Scientist: A helical tyrosine stands out at this site on glutamate 5-kinase from Bacillota. The target sequence is: MRQKVTTQNKIVIKIGSSSLTHESGLIDLWKMESLVRQIVNIHNSGKKVIVVSSGAIAAGMGKMHLSERPQSIPEKQAAAAVGQSTLMHMYEKFFSEYGITVAQVLLTKEDMYEETRREHCTNALNTLIKHNIIPIINENDVVAIDEIKVGDNDTLSAEVCKMISFECLIILSDINGVYDKDPRQNPDAVQIFEIDDIRALDKIDASDSNTSVGTGGMITKFNAARLLAPSKINLLIINSQVDHILDRTLEGEKLGTFFHFSNSY

Our binder is a nanobody, numbered sequentially along its chain, and starts as: QVQLAESGGGLVQPGGSLRLSCSASGGSLSVYDMGWYRQAPGKQRELVASISSTKDGVTNYADSVKGRFTISRDNVEKRVYLEMNNLKPEDTAVYYCNAEGFGKQYWGQGTQVTVSS

Computed backbone of the complex, before any changes:
């Protein structure tokens, strides 16, 4: 069934904050090292990998000794700025244990929207990949304001996939994938393992008020799916808390929800 | 930011052909998925064809137009085209050019296509 996943060779992996943090919001070193080890294994198997990572605010809160999550945009930008340096240091440390070099790439919407900047970014990313360096991308939170901000790393990772013409996006999240209705309120909710037509999301969106519990977490993933569908770029939404999730997924195990858009019109 | 303008609509007999053109201003076309939508009176706007922003330019077509319509784009001239052949009365609608990227959509004002004896 998921033989299409095993043949994907150019992959963007989006790592959400919950995949990197304890419940306290501080960085979870075991989670981070485990993901890095799996990404290294994917890289060493001959696949080309780009990482889009969240977690800068969490790292910044820890470094700044904040007891509460920042609420204002300037405070979030400051925490992200402090934390981005720490986050990249942690990635560099973990990847270096396996002999892999990483590179920090910070982007705004304008960088990917402006044709010349987009071309420069594409060329830089291709050059990094040619040298077997794994790019680690995040939004440039210090300079990203509402008008030029991508808005979330699910959207950012989808646009990176399109910009560099990669084949597959993997979103690591704290959810098992897409369900036909809110499983918290419906014990008979059924997980959807495959979506081959983007129009299926319209029906799920119509009932979405019960699946979006005070947050836009699933909404951003549906938006990413809609961004990828016209380009027929595959998408996987998988739960980072599942043991060996990346290795098992790429071996073709039916984990999470697989969007392959073969029937999208 | 991006502004789209359609042209090439008109009245045509069944079996005829039209070529729609969409020009873009105010930004680069290359970063957007481009598409043509249509809306007949009393109906919802529907996707007719799309062409992705990726280098290989992946195309998608509604089932009702496959084999009859062809979408293409010229990023240098900032234009998107819809070649419509073997037109049928049910193709009668206002056709809209669409650019989509970064969670935003931009629309033209539309051009009328009427297929009638």
């Amino acid at each position: 069934m998921r033989q299409k996943v095993t043949t994907q060779n150019k992959i963007v992996i989006k790592i959400g904050s919950s995949s990197l943090t304890h419940e306290s919001g501080l960085i979870d070193l075991w989670k981070m090292e485990s993901l890095v080890r799996q990404i290294v294994n994917i890289h060493n198997s001959g696949k080309k990998v780009i990482v889009v990572s969240s977690g800068a605010i969490a790292a910044g809160m820890g470094k700044m000794h904040l007891s509460e999550r920042p609420q204002s945009i300037p405070e979030k930008q400051a925490a992200a700025a402090v934390g981005q340096s720490t986050l990249m240091h942690m990635y560099e440390k973990f990847f270096s244990e396996y002999g892999i070099t990483v590179a920090q790439v910070l982007l705004t919407k304008e960088d990917m929207y402006e044709e010349t900047r987009r071309e420069h970014c594409t060329n830089a990313l291709n050059t990094l990949i040619k040298h077997n360096i794994i790019p680690i991308i995040n939004e440039n939170d210090v300079v990203a304001i509402d008008e030029i901000k991508v808005g979330d790393n699910d959207t950012l990772s989808a646009e990176v996939c399109k910009m560099i013409s990669f084949e597959c996006l993997i979103i690591l999240s704290d959810i098992n994938g897409v369900y036909d209705k809110d499983p918290r309120q419906n014990p008979d909710a059924v997980q959807i393992f495959e979506i081959d037509d983007i129009r299926a999301l319209d029906k799920i969106d119509a009932s979405d008020s019960n699946t979006s519990v005070g947050t836009g977490g699933m909404i951003t993933k549906f938006n990413a799916a809609r961004l990828l569908a016209p380009s027929k770029i595959n998408l996987l939404i998988i739960n980072s808390q599942v043991d060996h999730i990346l290795d098992r997924t790429l071996e073709g195990e039916k984990l999470g929800t697989f969007f392959h858009f073969s029937n999208s019109y | 930011q991006v502004q789209l303008a359609e042209s090439g609509g008109g009245l045509v007999q069944p079996g005829g052909s039209l070529r729609l053109s969409c020009s873009a201003s105010g930004g680069s076309l290359s970063v957007y998925d481009m598409g043509w939508y249509r809306q007949a009176p009393g109906k919802q706007r529907e996707l007719v064809a799309s062409i992705s922003s990726t280098k290989d330019g992946v195309t998608n077509y509604a089932d009702s137009v496959k084999g009859r319509f062809t979408i293409s784009r010229d990023n240098v001239e900032k234009r998107v085209y819809l070649e419509m052949n073997n037109l049928k009365p049910e193709d009668t609608a206002v056709y809209y050019c669409n650019a989509e990227g970064f969670g935003k959509q931009y629309w033209g004002q539309g051009t009328q296509v009427t297929v009638s004896s």

Colleague: All structures and binding outcomes here are computed predictions, not measurements. Each round mutates the best design so far, the parent.

Scientist: The binder's Tyr32, in CDR1, has no stable contact. With phenylalanine in its place, does the binder hold on any differently?

Colleague: Not really; predicted binding is about the same, so the parent stays. Phe32 meets target Tyr113, apparently to little effect.

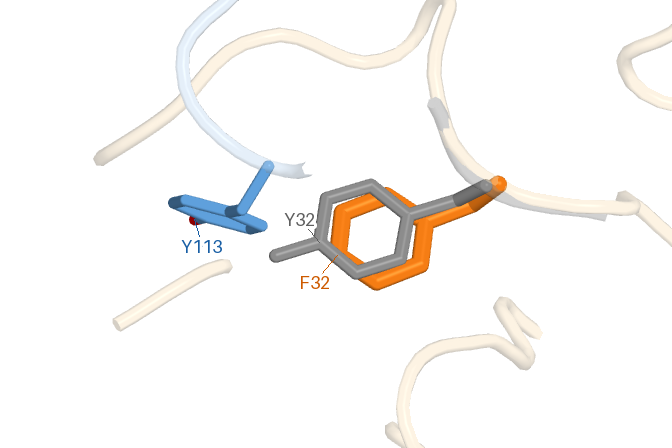
Phenylalanine (orange) in place of Tyr32 (gray), near target Tyr113 (blue). Only one of the repeated predictions is pictured each time, with dashes for its possible hydrogen bonds; some don't hold up in repeat predictions, and the text doesn't count them.

Scientist: In CDR3, Phe102 touches target Lys109, Met112, Tyr113 and Glu159. Is binding preserved, improved or reduced with isoleucine in its place?

Colleague: Greatly improved, in the prediction, making this the parent. Ile102 reaches target Val150, Thr155 and Leu227, and its backbone hydrogen bond moves from Glu159 to Tyr113. The branched hydrophobic side chain may seat this loop better.

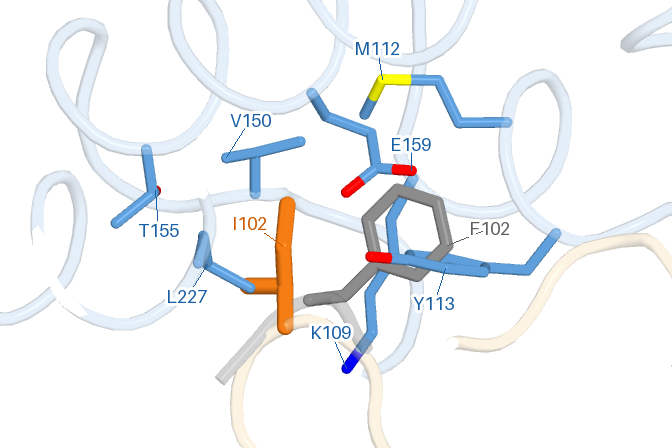
Isoleucine in place of Phe102, among target Tyr113, Val150, Glu159 and Leu227.

Scientist: Rate glutamate in place of CDR3's Lys104, which grazes target Lys109.

Colleague: Neutral, by prediction, and it isn't kept. Glu104 forms a salt bridge with Lys109, but perhaps water competes too well for those charges.

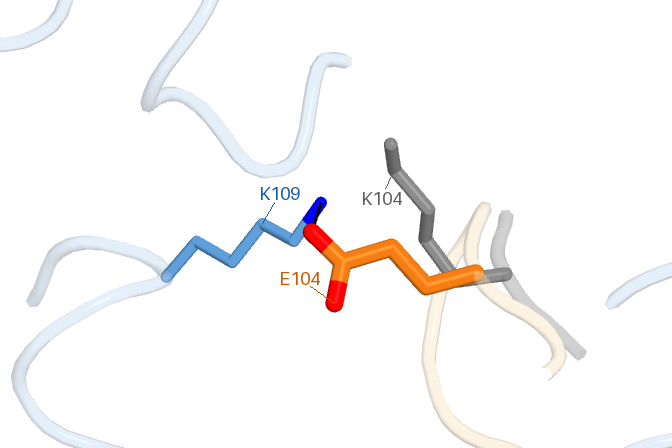
Glutamate in place of Lys104, beside target Lys109.

Scientist: Pair that mutation with leucine in place of CDR3's Gly103, which lacks a lasting contact. Does the grip change?

Colleague: Yes, the modelled grip is far weaker, so both are dropped. Leu103 rests on target Lys109 while Glu104 finds no partner, suggesting a rearranged loop.

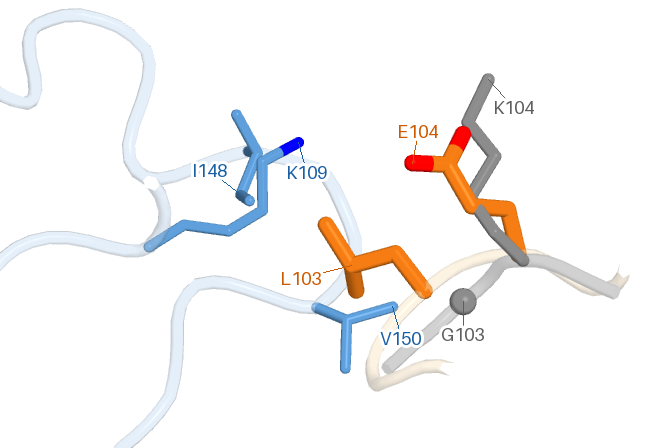
Leucine and glutamate in place of Gly103 and Lys104, near target Lys109, Ile148 and Val150.

Scientist: How does binding fare with only leucine in place of Gly103?

Colleague: Predicted binding is reduced, and the parent stands. Leu103 touches target Glu110, while binder Val31 loses target Glu115. The loop may need glycine's flexibility here.

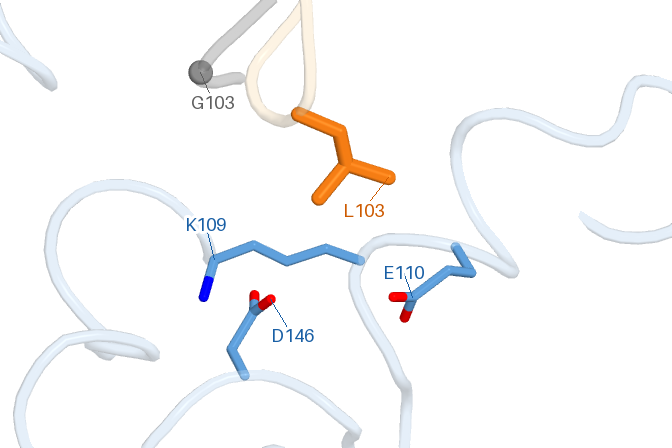
Leucine in place of Gly103, near target Lys109, Glu110 and Asp146.

Scientist: Ser30 in CDR1 hydrogen-bonds to target Glu115, and Ser50 in CDR2 brushes target Pro230. Rate valine in place of Ser30 with methionine in place of Ser50.

Colleague: Very harmful, the predictions say, so neither stays. Both touch the same partners, but valine cannot make that hydrogen bond, and binder Ile102 loses target Thr155 and Leu227. Either mutation could be responsible.

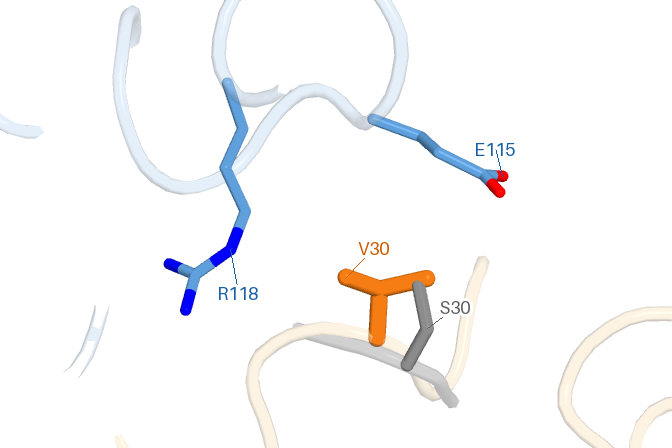
Valine in place of Ser30, near target Glu115 and Arg118.

Scientist: Binder Ile102 lies against target Tyr113, Val150, Thr155, Glu159 and Leu227. Does threonine in its place alter the hold?

Colleague: Yes, the computed hold weakens sharply, so isoleucine remains. Thr102 adds a hydrogen bond to Tyr113 and touches target Lys109, but leaves the other four. This pocket probably prefers a nonpolar occupant.

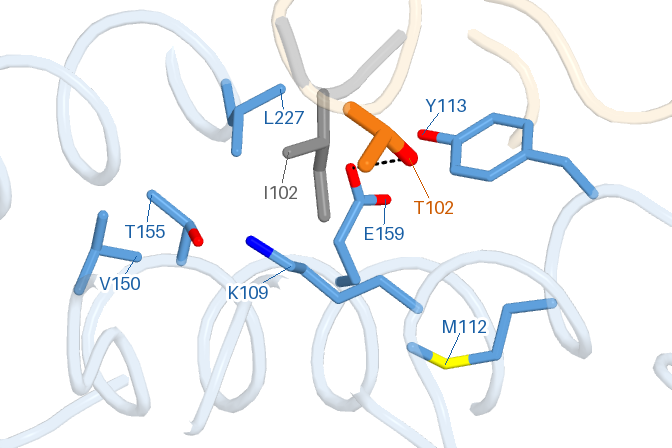
Threonine in place of Ile102, among target Lys109, Tyr113, Val150 and Leu227.

Scientist: In CDR3, Gly101 skims target Tyr113 and Leu227, and Lys104 skims target Lys109. What happens to binding with leucine in place of Gly101 and glutamate in place of Lys104?

Colleague: It is predicted to improve, and both carry forward. Leu101 nestles against target Met112, Tyr113 and Glu159, while Glu104 forms a salt bridge with Lys109 and a hydrogen bond with Tyr113. Since glutamate alone is neutral, leucine's packing plausibly matters, though the two may cooperate.

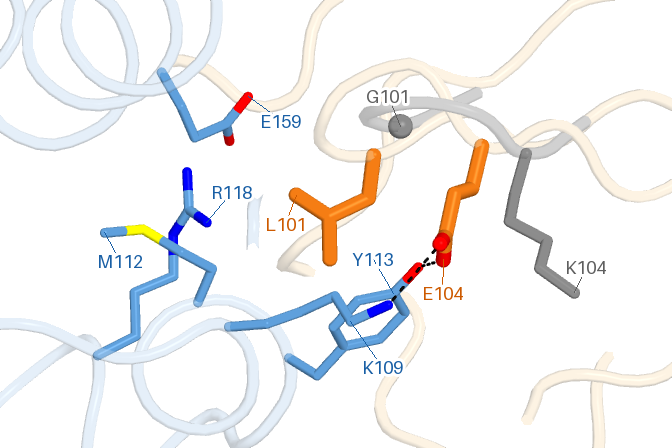
Leucine and glutamate in place of Gly101 and Lys104, near target Lys109, Met112, Tyr113 and Glu159.

Scientist: Binder Ile102 now touches target Lys109, Met112, Tyr113 and Glu159. Rate phenylalanine in its place.

Colleague: Beneficial, as modelled, giving a new parent. The ring adds target Val150, Thr155 and Leu156, and the backbone hydrogen-bonds to Glu159. The earlier preference reverses, perhaps because the mutated neighbours let the larger side chain sit deeper.

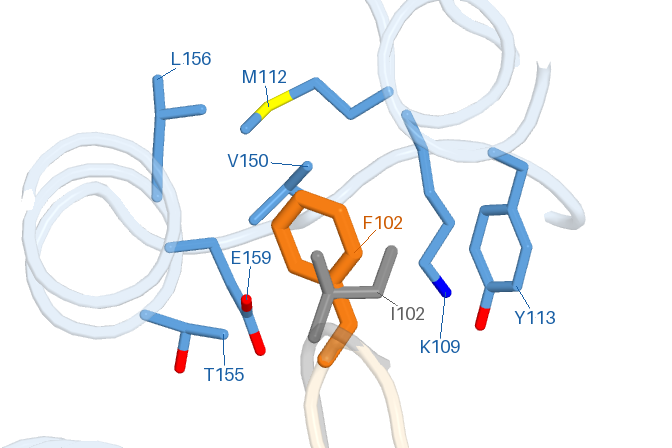
Phenylalanine in place of Ile102, among target Tyr113, Val150, Thr155 and Leu156.

Scientist: CDR1's Asp33 forms a salt bridge with target Lys162. With tyrosine in its place, does the binder hold differently?

Colleague: Yes, it is expected to hold far less well, so aspartate stays. Tyr33 hydrogen-bonds to target Arg118 and the Met163 backbone, but the binder shifts and its Ser28 leaves target Glu115. Lost charge and added bulk may both contribute.

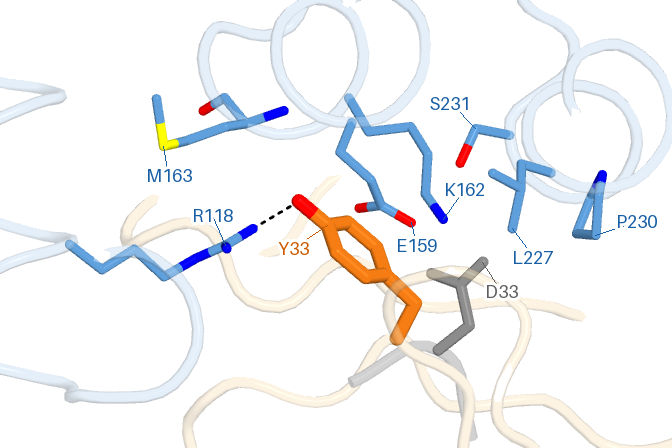
Tyrosine in place of Asp33, near target Arg118, Lys162 and Met163.

Scientist: CDR2's Thr54 also leans on target Lys162. Is binding preserved, improved or reduced with glutamine in its place?

Colleague: Reduced, by prediction, so the parent is unchanged. Gln54 hydrogen-bonds to target Ser231 instead, and binder Lys55 loses its backbone bond to target Ser165. The exchange seems not to pay.

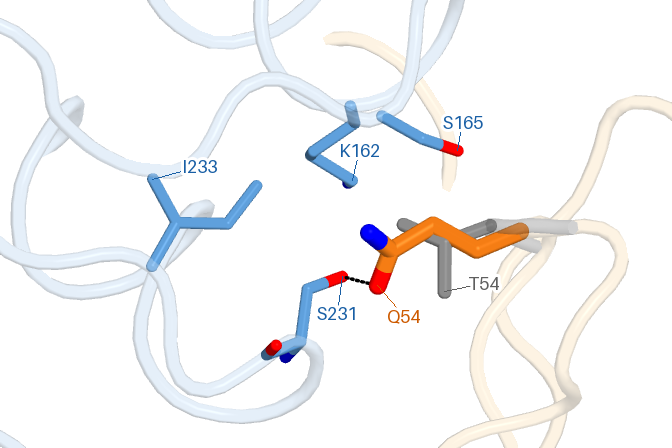
Glutamine in place of Thr54, near target Lys162, Ser165 and Ser231.

Scientist: Rate leucine in place of CDR2's Ser52, which sits against target Ser231.

Colleague: Very harmful in the model, and it is discarded. Leu52 adds target Pro230, but binder Thr54, Lys55 and Val58 each lose a contact. Its bulk probably props the loop away.

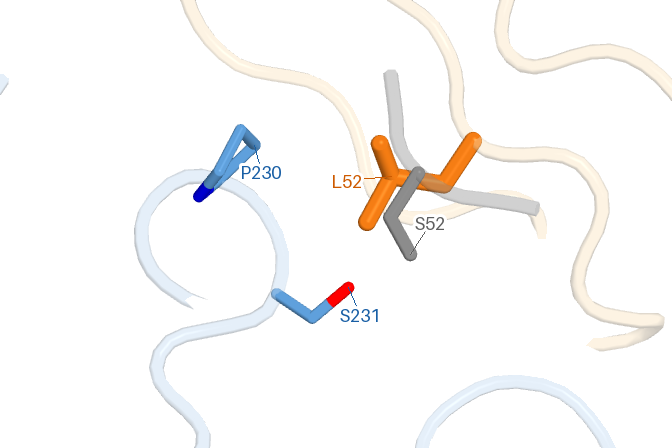
Leucine in place of Ser52, beside target Pro230 and Ser231.

Scientist: CDR1's Val31 touches target Tyr113, Glu115 and Arg118. Does tyrosine in its place change the grip?

Colleague: Yes, the predicted grip is much weaker, so valine stays. Tyr31 hydrogen-bonds to the Glu115 backbone but leaves Tyr113, and binder Ser30 loses its bond to Glu115. The ring may be too large here.

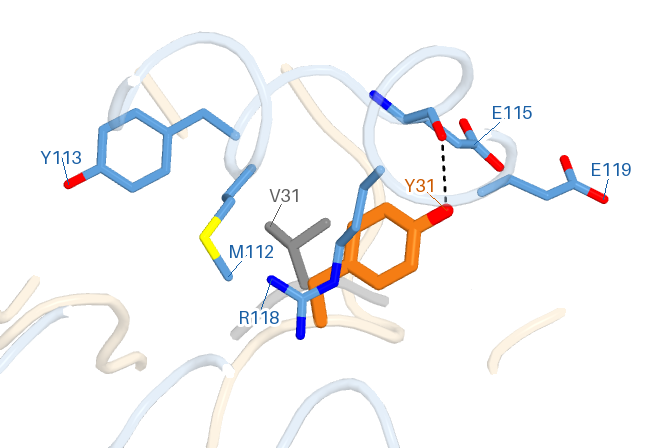
Tyrosine in place of Val31, near target Tyr113, Glu115 and Arg118.

Scientist: Binder Phe102 fills the pocket around target Met112, Val150 and Leu156. How does binding fare with asparagine in its place?

Colleague: Computed binding is greatly reduced, so phenylalanine remains. Asn102 keeps the backbone bond to target Glu159 but packs only against Tyr113. Like threonine, it seems too small and polar.

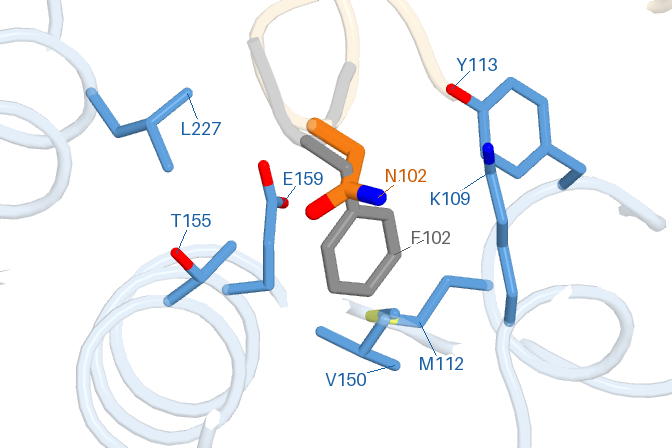
Asparagine in place of Phe102, among target Met112, Tyr113, Val150 and Glu159.

Scientist: Which design comes out best overall?

Colleague: The one with leucine in place of Gly101, glutamate in place of Lys104, and Phe102 restored. It is predicted to bind far better than the start, with a confidently modelled interface. Its sequence is: QVQLAESGGGLVQPGGSLRLSCSASGGSLSVYDMGWYRQAPGKQRELVASISSTKDGVTNYADSVKGRFTISRDNVEKRVYLEMNNLKPEDTAVYYCNAELFGEQYWGQGTQVTVSS

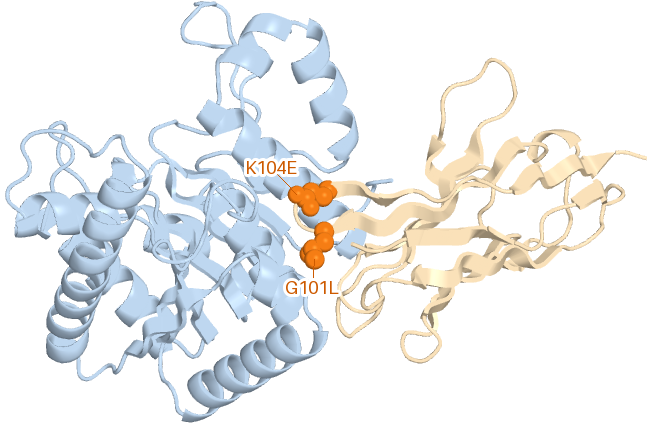
The final complex, with the target pale blue, the binder pale orange, and Leu101 and Glu104 as orange spheres.

Scientist: So what does this target want from a binder?

Colleague: The predictions favor a hydrophobic CDR3 around target Tyr113, with Leu101 beside a nonpolar residue at 102. Isoleucine suits that position in the original loop, and phenylalanine once Leu101 and Glu104 are present. Glu104 pairs with target Lys109, though it brings no gain alone.

They also favor keeping Gly103, Asp33 opposite target Lys162, compact residues at 31, 52 and 54, and possibly Ser30's hydroxyl for target Glu115. Avoid small polar side chains at 102, and bulkier ones at those retained positions, where a new contact tends to cost existing ones.